Minibinder mutations against a Seonamhaeicola gamma-glutamylcyclotransferase family protein

The binder covered a surface of loops and short helical stretches on a gamma-glutamylcyclotransferase family protein from Seonamhaeicola. Lysines and an arginine lay there among aromatic, aliphatic and polar side chains, and the 84-residue minibinder met them with its strands and loops.

Target sequence: MNKQYYFVYGTLKKGYCNHKLLRDSKKIRDYITRPEYSMVNLQSFPGVVKNGNTAIHGEIYEVVDEMIEKSLDKLEGYYKPNNKENLFNKEYFDIEGEKVFIYILNTSKVAIEKYQIIPTGKW

Starting binder sequence: MRELAKKLLEVVKEEGYVSLPIPGFLAQVDIIDLDEDDEVPFQYNLKVLIDGSSYAKQVTDDEEAIDFLEKYLKLYLEEKEKNQ

Structure prediction before any mutation:
């Protein structure tokens, strides 16, 4: 398996309840995205959506184990590309030519107007 | 509601996940495999979204998973009855 990079902004962050899935993965750095998103407060976890004006604060991990990638996808409820049953869709952005995955909340599944926005981009 | 919670868990065991979307309620449960250093081979990742709130829990025991799902299915019905 090739190295894959993941930007995490919620419960997968170091010190948060789901971080154990990344305990054997290398943290590359803290990172702040371009201000192109909105962060939705789903209470027990956050969700990020595109087409906003908020920079998201999170952490980038290097993942080299396909089983870890599958566990992250399961945690986020990502089953396959363009699936209506996805809770989060797996998308990416570029940092200096490197693809970095980000889980984006599926707004066709979650009615985000019922939830508060976190204007700081920090969960 | 307990029988529905049990059936949801049966689907998870057969398919690896279940997603139950109904108006104002979403239950999503996944099996996450754990590595060999953990005492058990997997956990259930339980999520319920009810209008404006969410509840999440990771458990390894079937009865705990059923209890969680039953609790929030009952909560959903109670909220629906109040808003009739």
């Amino acid at each position: 398996m090739n190295k894959q990079y993941y930007f995490v902004y919620g419960t997968l962050k170091k010190g948060y309840c789901n971080h154990k899935l990344l305990r054997d993965s290398k943290k590359i750095r803290d990172y702040i995205t371009r201000p192109e998103y909105s962060m939705v407060n789903l209470q027990s976890f956050p969700g990020v959506v595109k087409n906003g004006n908020t920079a998201i604060h999170g952490e980038i991990y290097e993942v080299v184990d396909e089983m870890i990638e599958k566990s992250l996808d399961k945690l986020e409820g990502y089953y396959k590309p363009n699936n209506k049953e996805n809770l989060f869709n797996k998308e990416y952005f570029d940092i200096e030519g490197e693809k970095v995955f980000i889980y984006i909340l599926n707004t066709s599944k979650v009615a985000i107007e019922k939830y508060q926005i976190i204007p700081t981009g920090k969960w | 509601m307990r029988e529905l919670a049990k059936k949801l868990l049966e689907v998870v065991k057969e398919e690896g996940y279940v997603s139950l979307p109904i108006p104002g309620f979403l239950a999503q449960v996944d099996i996450i495999d754990l590595d060999e250093d953990d005492e058990v081979p997997f956990q259930y990742n339980l999520k319920v979204l009810i209008d404006g709130s969410s509840y999440a829990k990771q458990v390894t025991d079937d009865e705990e998973a059923i209890d969680f799902l039953e609790k929030y299915l009952k909560l959903y019905l109670e909220e629906k009855e109040k808003n009739q």

Every structure and outcome here was computed, and none was measured at the bench. Each mutant was built on the incumbent, the best design up to that point, and compared with it.

The first mutant combined Y17L and D30N. Y17, on the binder's first strand, lay against target Y79 and hydrogen-bonded to E85, while D30, on the second, touched target K74 and Y79 and hydrogen-bonded to the latter. The predicted binding verdict was strongly unfavorable. The mutant could not be placed reliably on the target. Losing either the aromatic ring or the negative charge beside K74 could have been responsible.

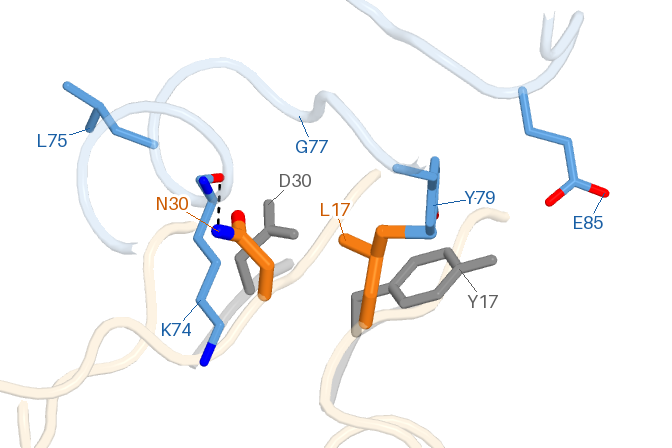
Y17L and D30N near target K74, Y79 and E85, with old side chains in gray, new ones in orange and target residues in blue. Throughout, dashed lines are the polar contacts of just the one model drawn; the text counts only contacts that most of the models share.

K47M changed a third-strand lysine that rested against target F45 and L87 and hydrogen-bonded to the backbone of L75. Predicted association was heavily disfavored relative to the incumbent. No dependable complex emerged. Methionine keeps a long nonpolar chain but lacks the amino group, which suggested that the backbone hydrogen bond mattered.

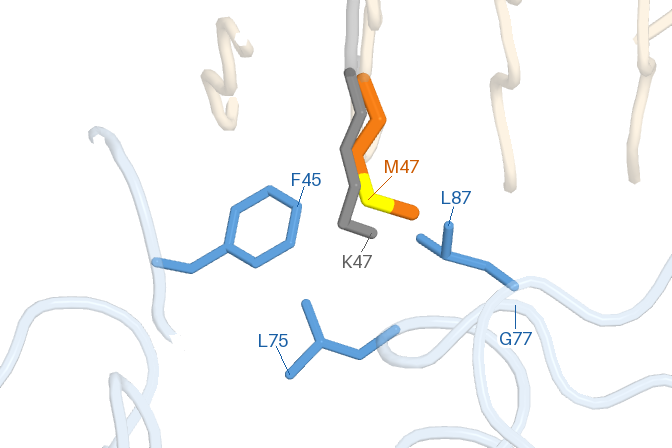
K47M with target F45, L75 and L87.

A56G and Q58V were made together on the fourth strand, where A56 grazed target S44 and Q58 grazed target N18. By the prediction, this binder may well bind far less avidly. Its position on the target was uncertain. Glycine could have loosened the strand, or valine could have suited the polar N18 poorly, but the two were not separated.

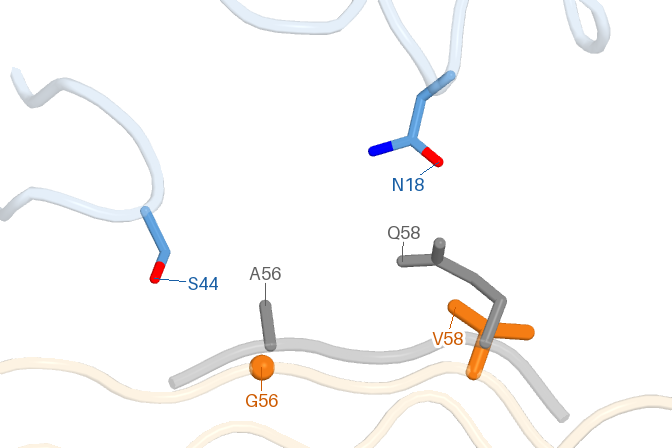
A56G and Q58V with target N18 and S44.

D38M replaced a loop aspartate that formed a salt bridge with target R23. Modeling suggested that the binder lost affinity. There was no trustworthy bound structure, but an uncharged methionine could not have kept the salt bridge, a plausible cause.

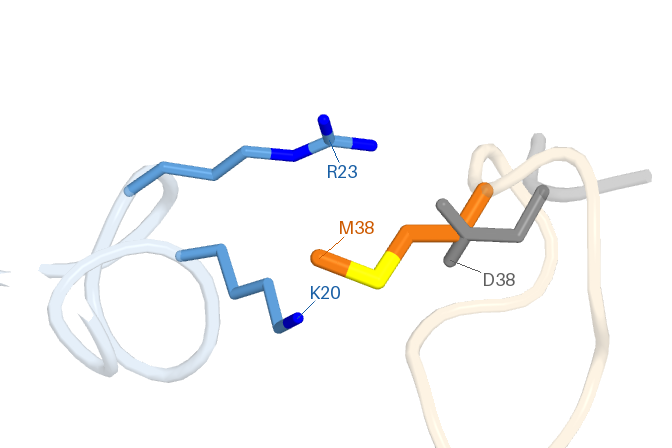
D38M with target K20 and R23.

Y55I altered a fourth-strand tyrosine that only brushed target S44. The computed verdict was strongly unfavorable. The binding arrangement was unresolved, and so faint an original contact did not explain the loss.

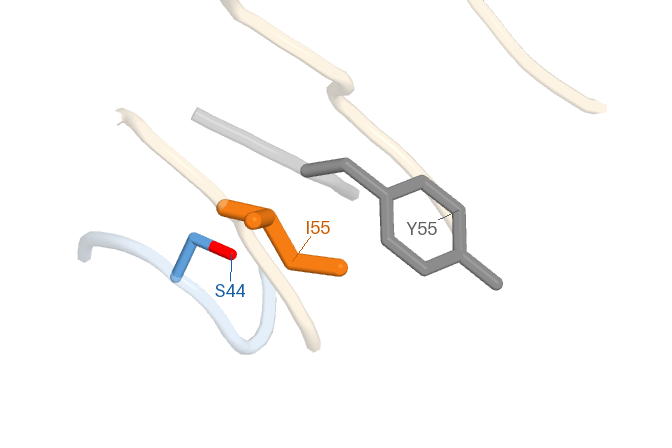
Y55I beside target S44, with the mutant laid onto the earlier design's pose.

Q58N shortened the fourth-strand glutamine that grazed target N18. Predicted association was strongly favored over the incumbent. N58 hydrogen-bonded to N18, probably because the shorter side chain held its amide at a suitable distance. Elsewhere, the backbone of binder D33 gained a hydrogen bond to target S71, and binder N45 lost its bond to the L75 backbone. This mutant became the incumbent.

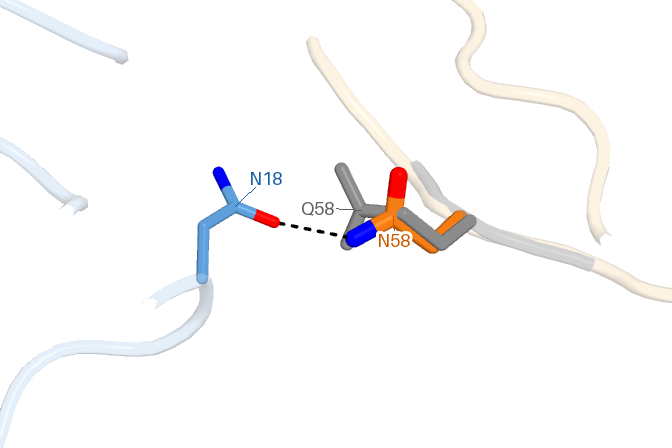
Q58N with target N18.

A56E put a long acidic side chain in place of the alanine that skimmed target S44. The model indicated that the binder may well bind much less avidly. E56 hydrogen-bonded to target N18 and lay against F45, and binder N45 and S54 gained packing with target L75 and L42, respectively. However, S54 lost a hydrogen bond to target S44. The added contacts may not have repaid that loss or the cost of holding a charge beside an aromatic ring.

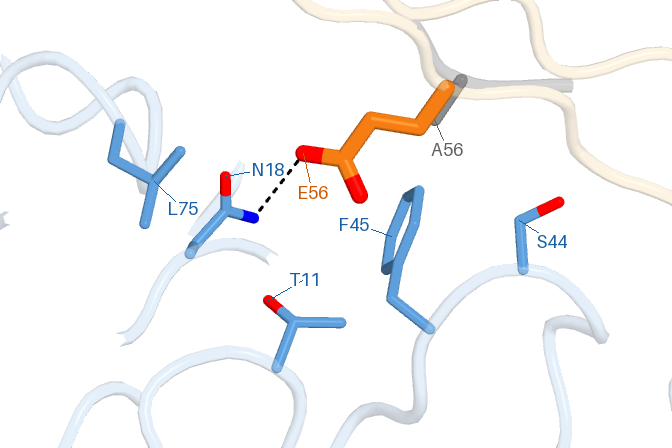
A56E with target N18, S44 and F45.

Q28S trimmed a second-strand glutamine that, in the incumbent, leaned on target Y79 and hydrogen-bonded to Y79 and K109. Modeling suggested a large loss of affinity. S28 scarcely reached Y79, so serine was probably too short to fill the space between these target residues.

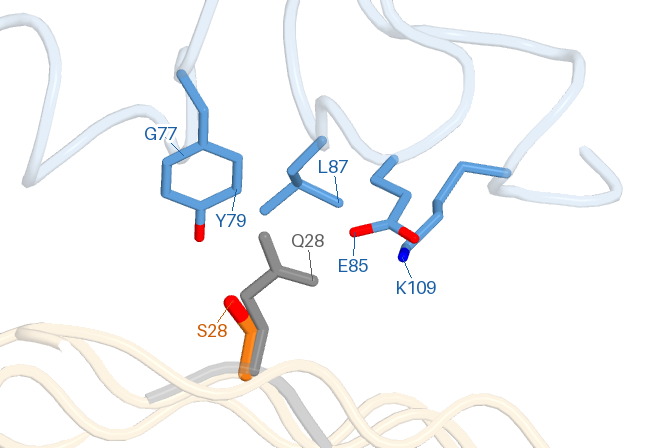
Q28S with target Y79, L87 and K109.

S19A removed the first-strand hydroxyl that hydrogen-bonded to target K109. The predicted verdict was strongly unfavorable. A19 made only glancing contact with the lysine, whose amino group presumably needed an acceptor that a methyl group could not supply.

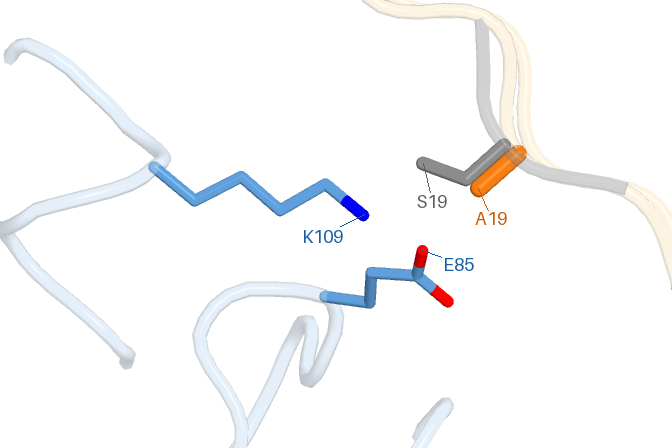
S19A with target E85 and K109.

D51T changed a loop aspartate that lay against target K114 in a salt bridge. Computed association was heavily disfavored relative to the incumbent. The model found no reliable placement. Threonine is polar but neutral, so the lost charge pairing was a likely reason.

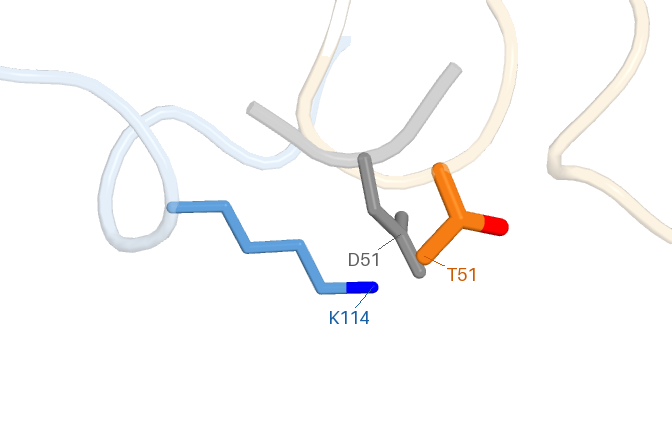
D51T with target K114.

G16N and N45Q came as a pair. In the incumbent, G16 in a binder loop just touched target K74, and N45 on the third strand just touched target L75. The prediction was that this binder may well bind far less avidly. Its bound position was unclear. Both mutations added bulk, and glycine allows backbone angles that other residues find harder, but the contacts singled out neither change.

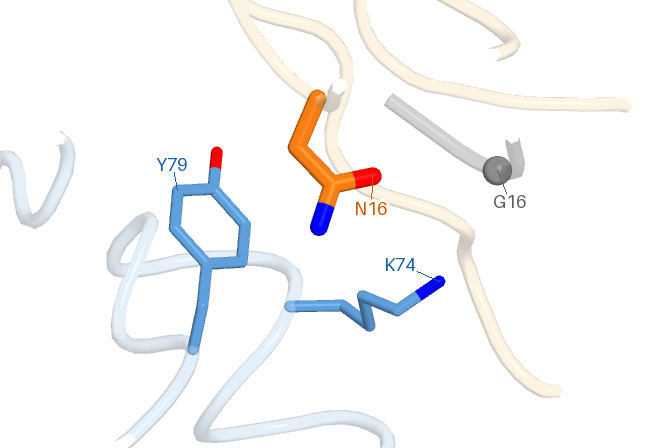
G16N near target K74 and Y79, with the mutant laid onto the earlier design's pose.

D37E lengthened a loop aspartate that had no persistent contact with the target. Modeling suggested that the binder gained affinity. E37 formed a salt bridge with target R23, although it also came near the like-charged D24. The extra methylene apparently brought the carboxylate within reach of the arginine, outweighing any repulsion. The new incumbent carried D37E along with Q58N.

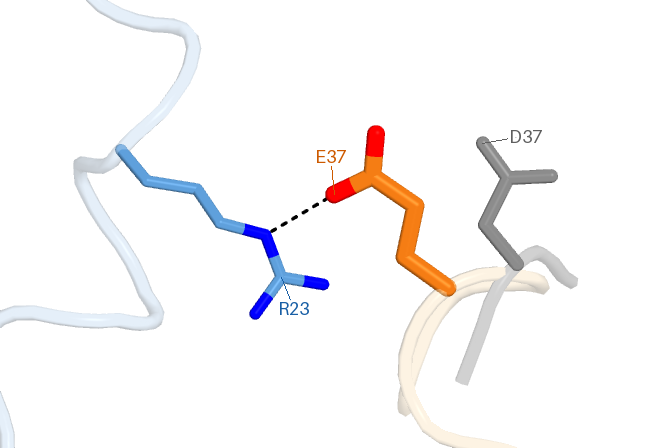
D37E with target R23.

D38W placed a large aromatic residue at the neighboring loop position, where aspartate paired with target R23. The computed verdict was strongly unfavorable. W38 rested against target K20 and R23, but the salt bridge was gone. Together with D38M, this suggested that nonpolar contact was a poor substitute for negative charge here.

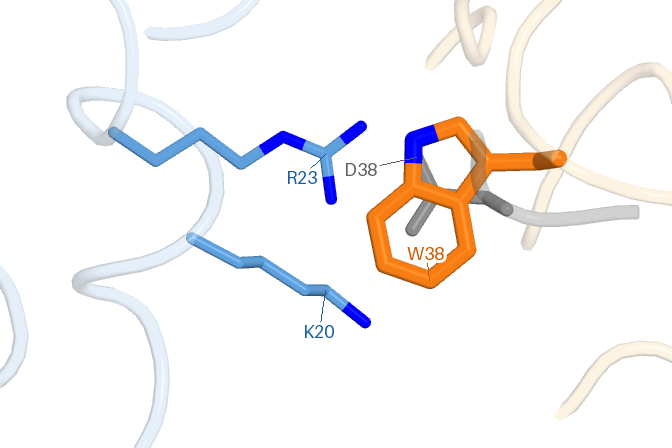
D38W with target K20 and R23.

L26Y enlarged a second-strand leucine that sat against target K109. Predicted association was heavily disfavored relative to the incumbent. No well-defined complex resulted. The rigid ring may have been too bulky for the space beside the lysine.

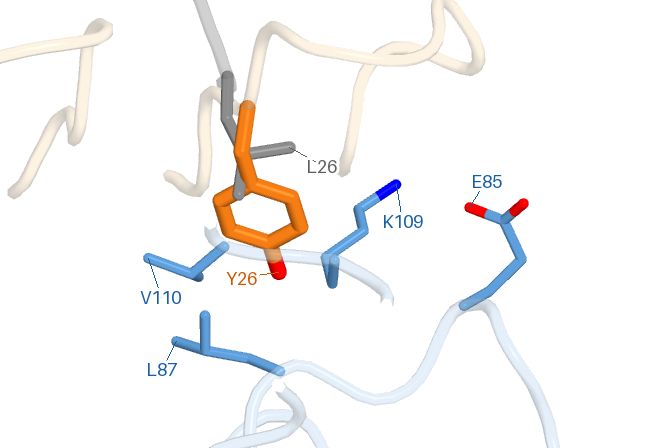
L26Y with target L87, K109 and V110.

The next mutant joined L26Y to D30N, replacing both the leucine against target K109 and the aspartate that touched K74 and hydrogen-bonded to Y79. According to the model, it may well bind much less avidly. Y26 contacted target L87 and K109, while N30 kept K74 but lost Y79. Binder I32, G52 and A56 gained contacts with target L21, Q43 and F45, respectively. Meanwhile, binder G16 and S19 lost their hydrogen bonds to target K74 and K109, and Y17 lost its contact with E85. The interface seemed to have shifted. Since L26Y alone had also been very costly, the role of D30N stayed uncertain.

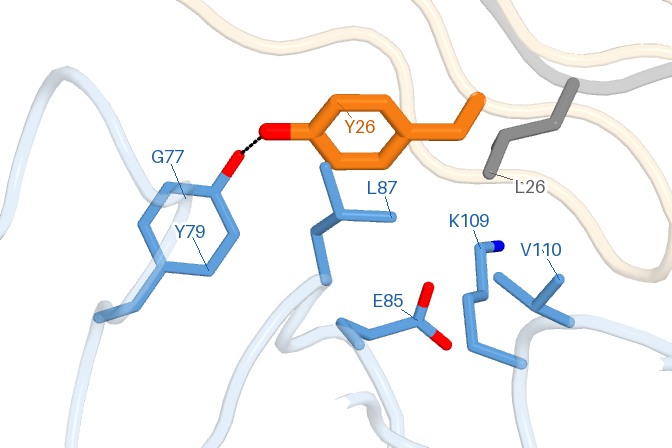
L26Y with target Y79, E85, L87 and K109.

Q28M and Q43M replaced two binder glutamines. Q28, on the second strand, leaned on target Y79 and hydrogen-bonded to Y79 and K109, and Q43, on the third, hydrogen-bonded to target K20. Modeling suggested a gain in affinity. M28 nestled against Y79, L87 and K109, and M43 lay along K20. The binder's Y55 backbone gained a hydrogen bond to target S44, while the contacts of Y17 with E85 and of D33 with S71 disappeared. Methionine may have suited the nonpolar parts of these target side chains, and with Q28S this hinted that reach mattered more than hydrogen bonding at position 28. Neither mutation was tested alone, and both were kept.

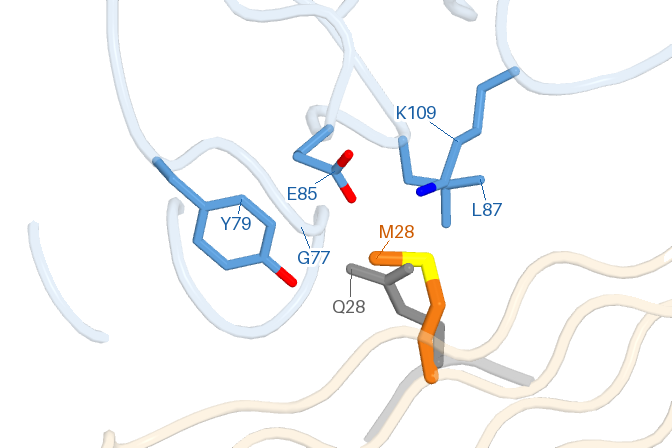
Q28M with target Y79, L87 and K109.

That mutant was the best design overall. It carried Q28M, D37E, Q43M and Q58N, had a confidently modeled interface, and was predicted to bind far better than the starting design.

Final binder sequence: MRELAKKLLEVVKEEGYVSLPIPGFLAMVDIIDLDEEDEVPFMYNLKVLIDGSSYAKNVTDDEEAIDFLEKYLKLYLEEKEKNQ

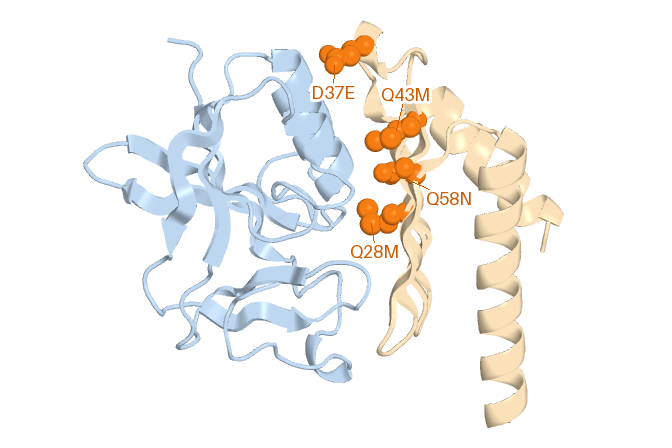
The whole final complex, with the target in pale blue, the binder in pale orange and side chains that differ from the start as orange spheres.

The predictions favored acidic binder residues opposite the target's basic ones: E37 and D38 at target K20 and R23, and D51 at K114. They also favored well-placed hydrogen bonds, from binder S19 to target K109, K47 to the L75 backbone and N58 to N18. Around target Y79, L87 and K109, the preferred design had leucine at 26 and a long, flexible side chain at 28, with methionine there supported only jointly with methionine at 43. Binder Y17 and D30 stayed against target Y79, and S54 and the Y55 backbone held target S44, although the separate worth of these contacts was not established.

The changes to avoid, by these predictions, were removing the charge at binder positions 38, 47 or 51, dropping the hydroxyl at 19, shortening 28 to serine, and introducing tyrosine at 26, isoleucine at 55 or glutamate at 56. New contacts did little for predicted binding when they came at the expense of existing salt bridges or of the hydrogen bonds around target S44 and K109, unless, as with the paired methionines, close packing took their place.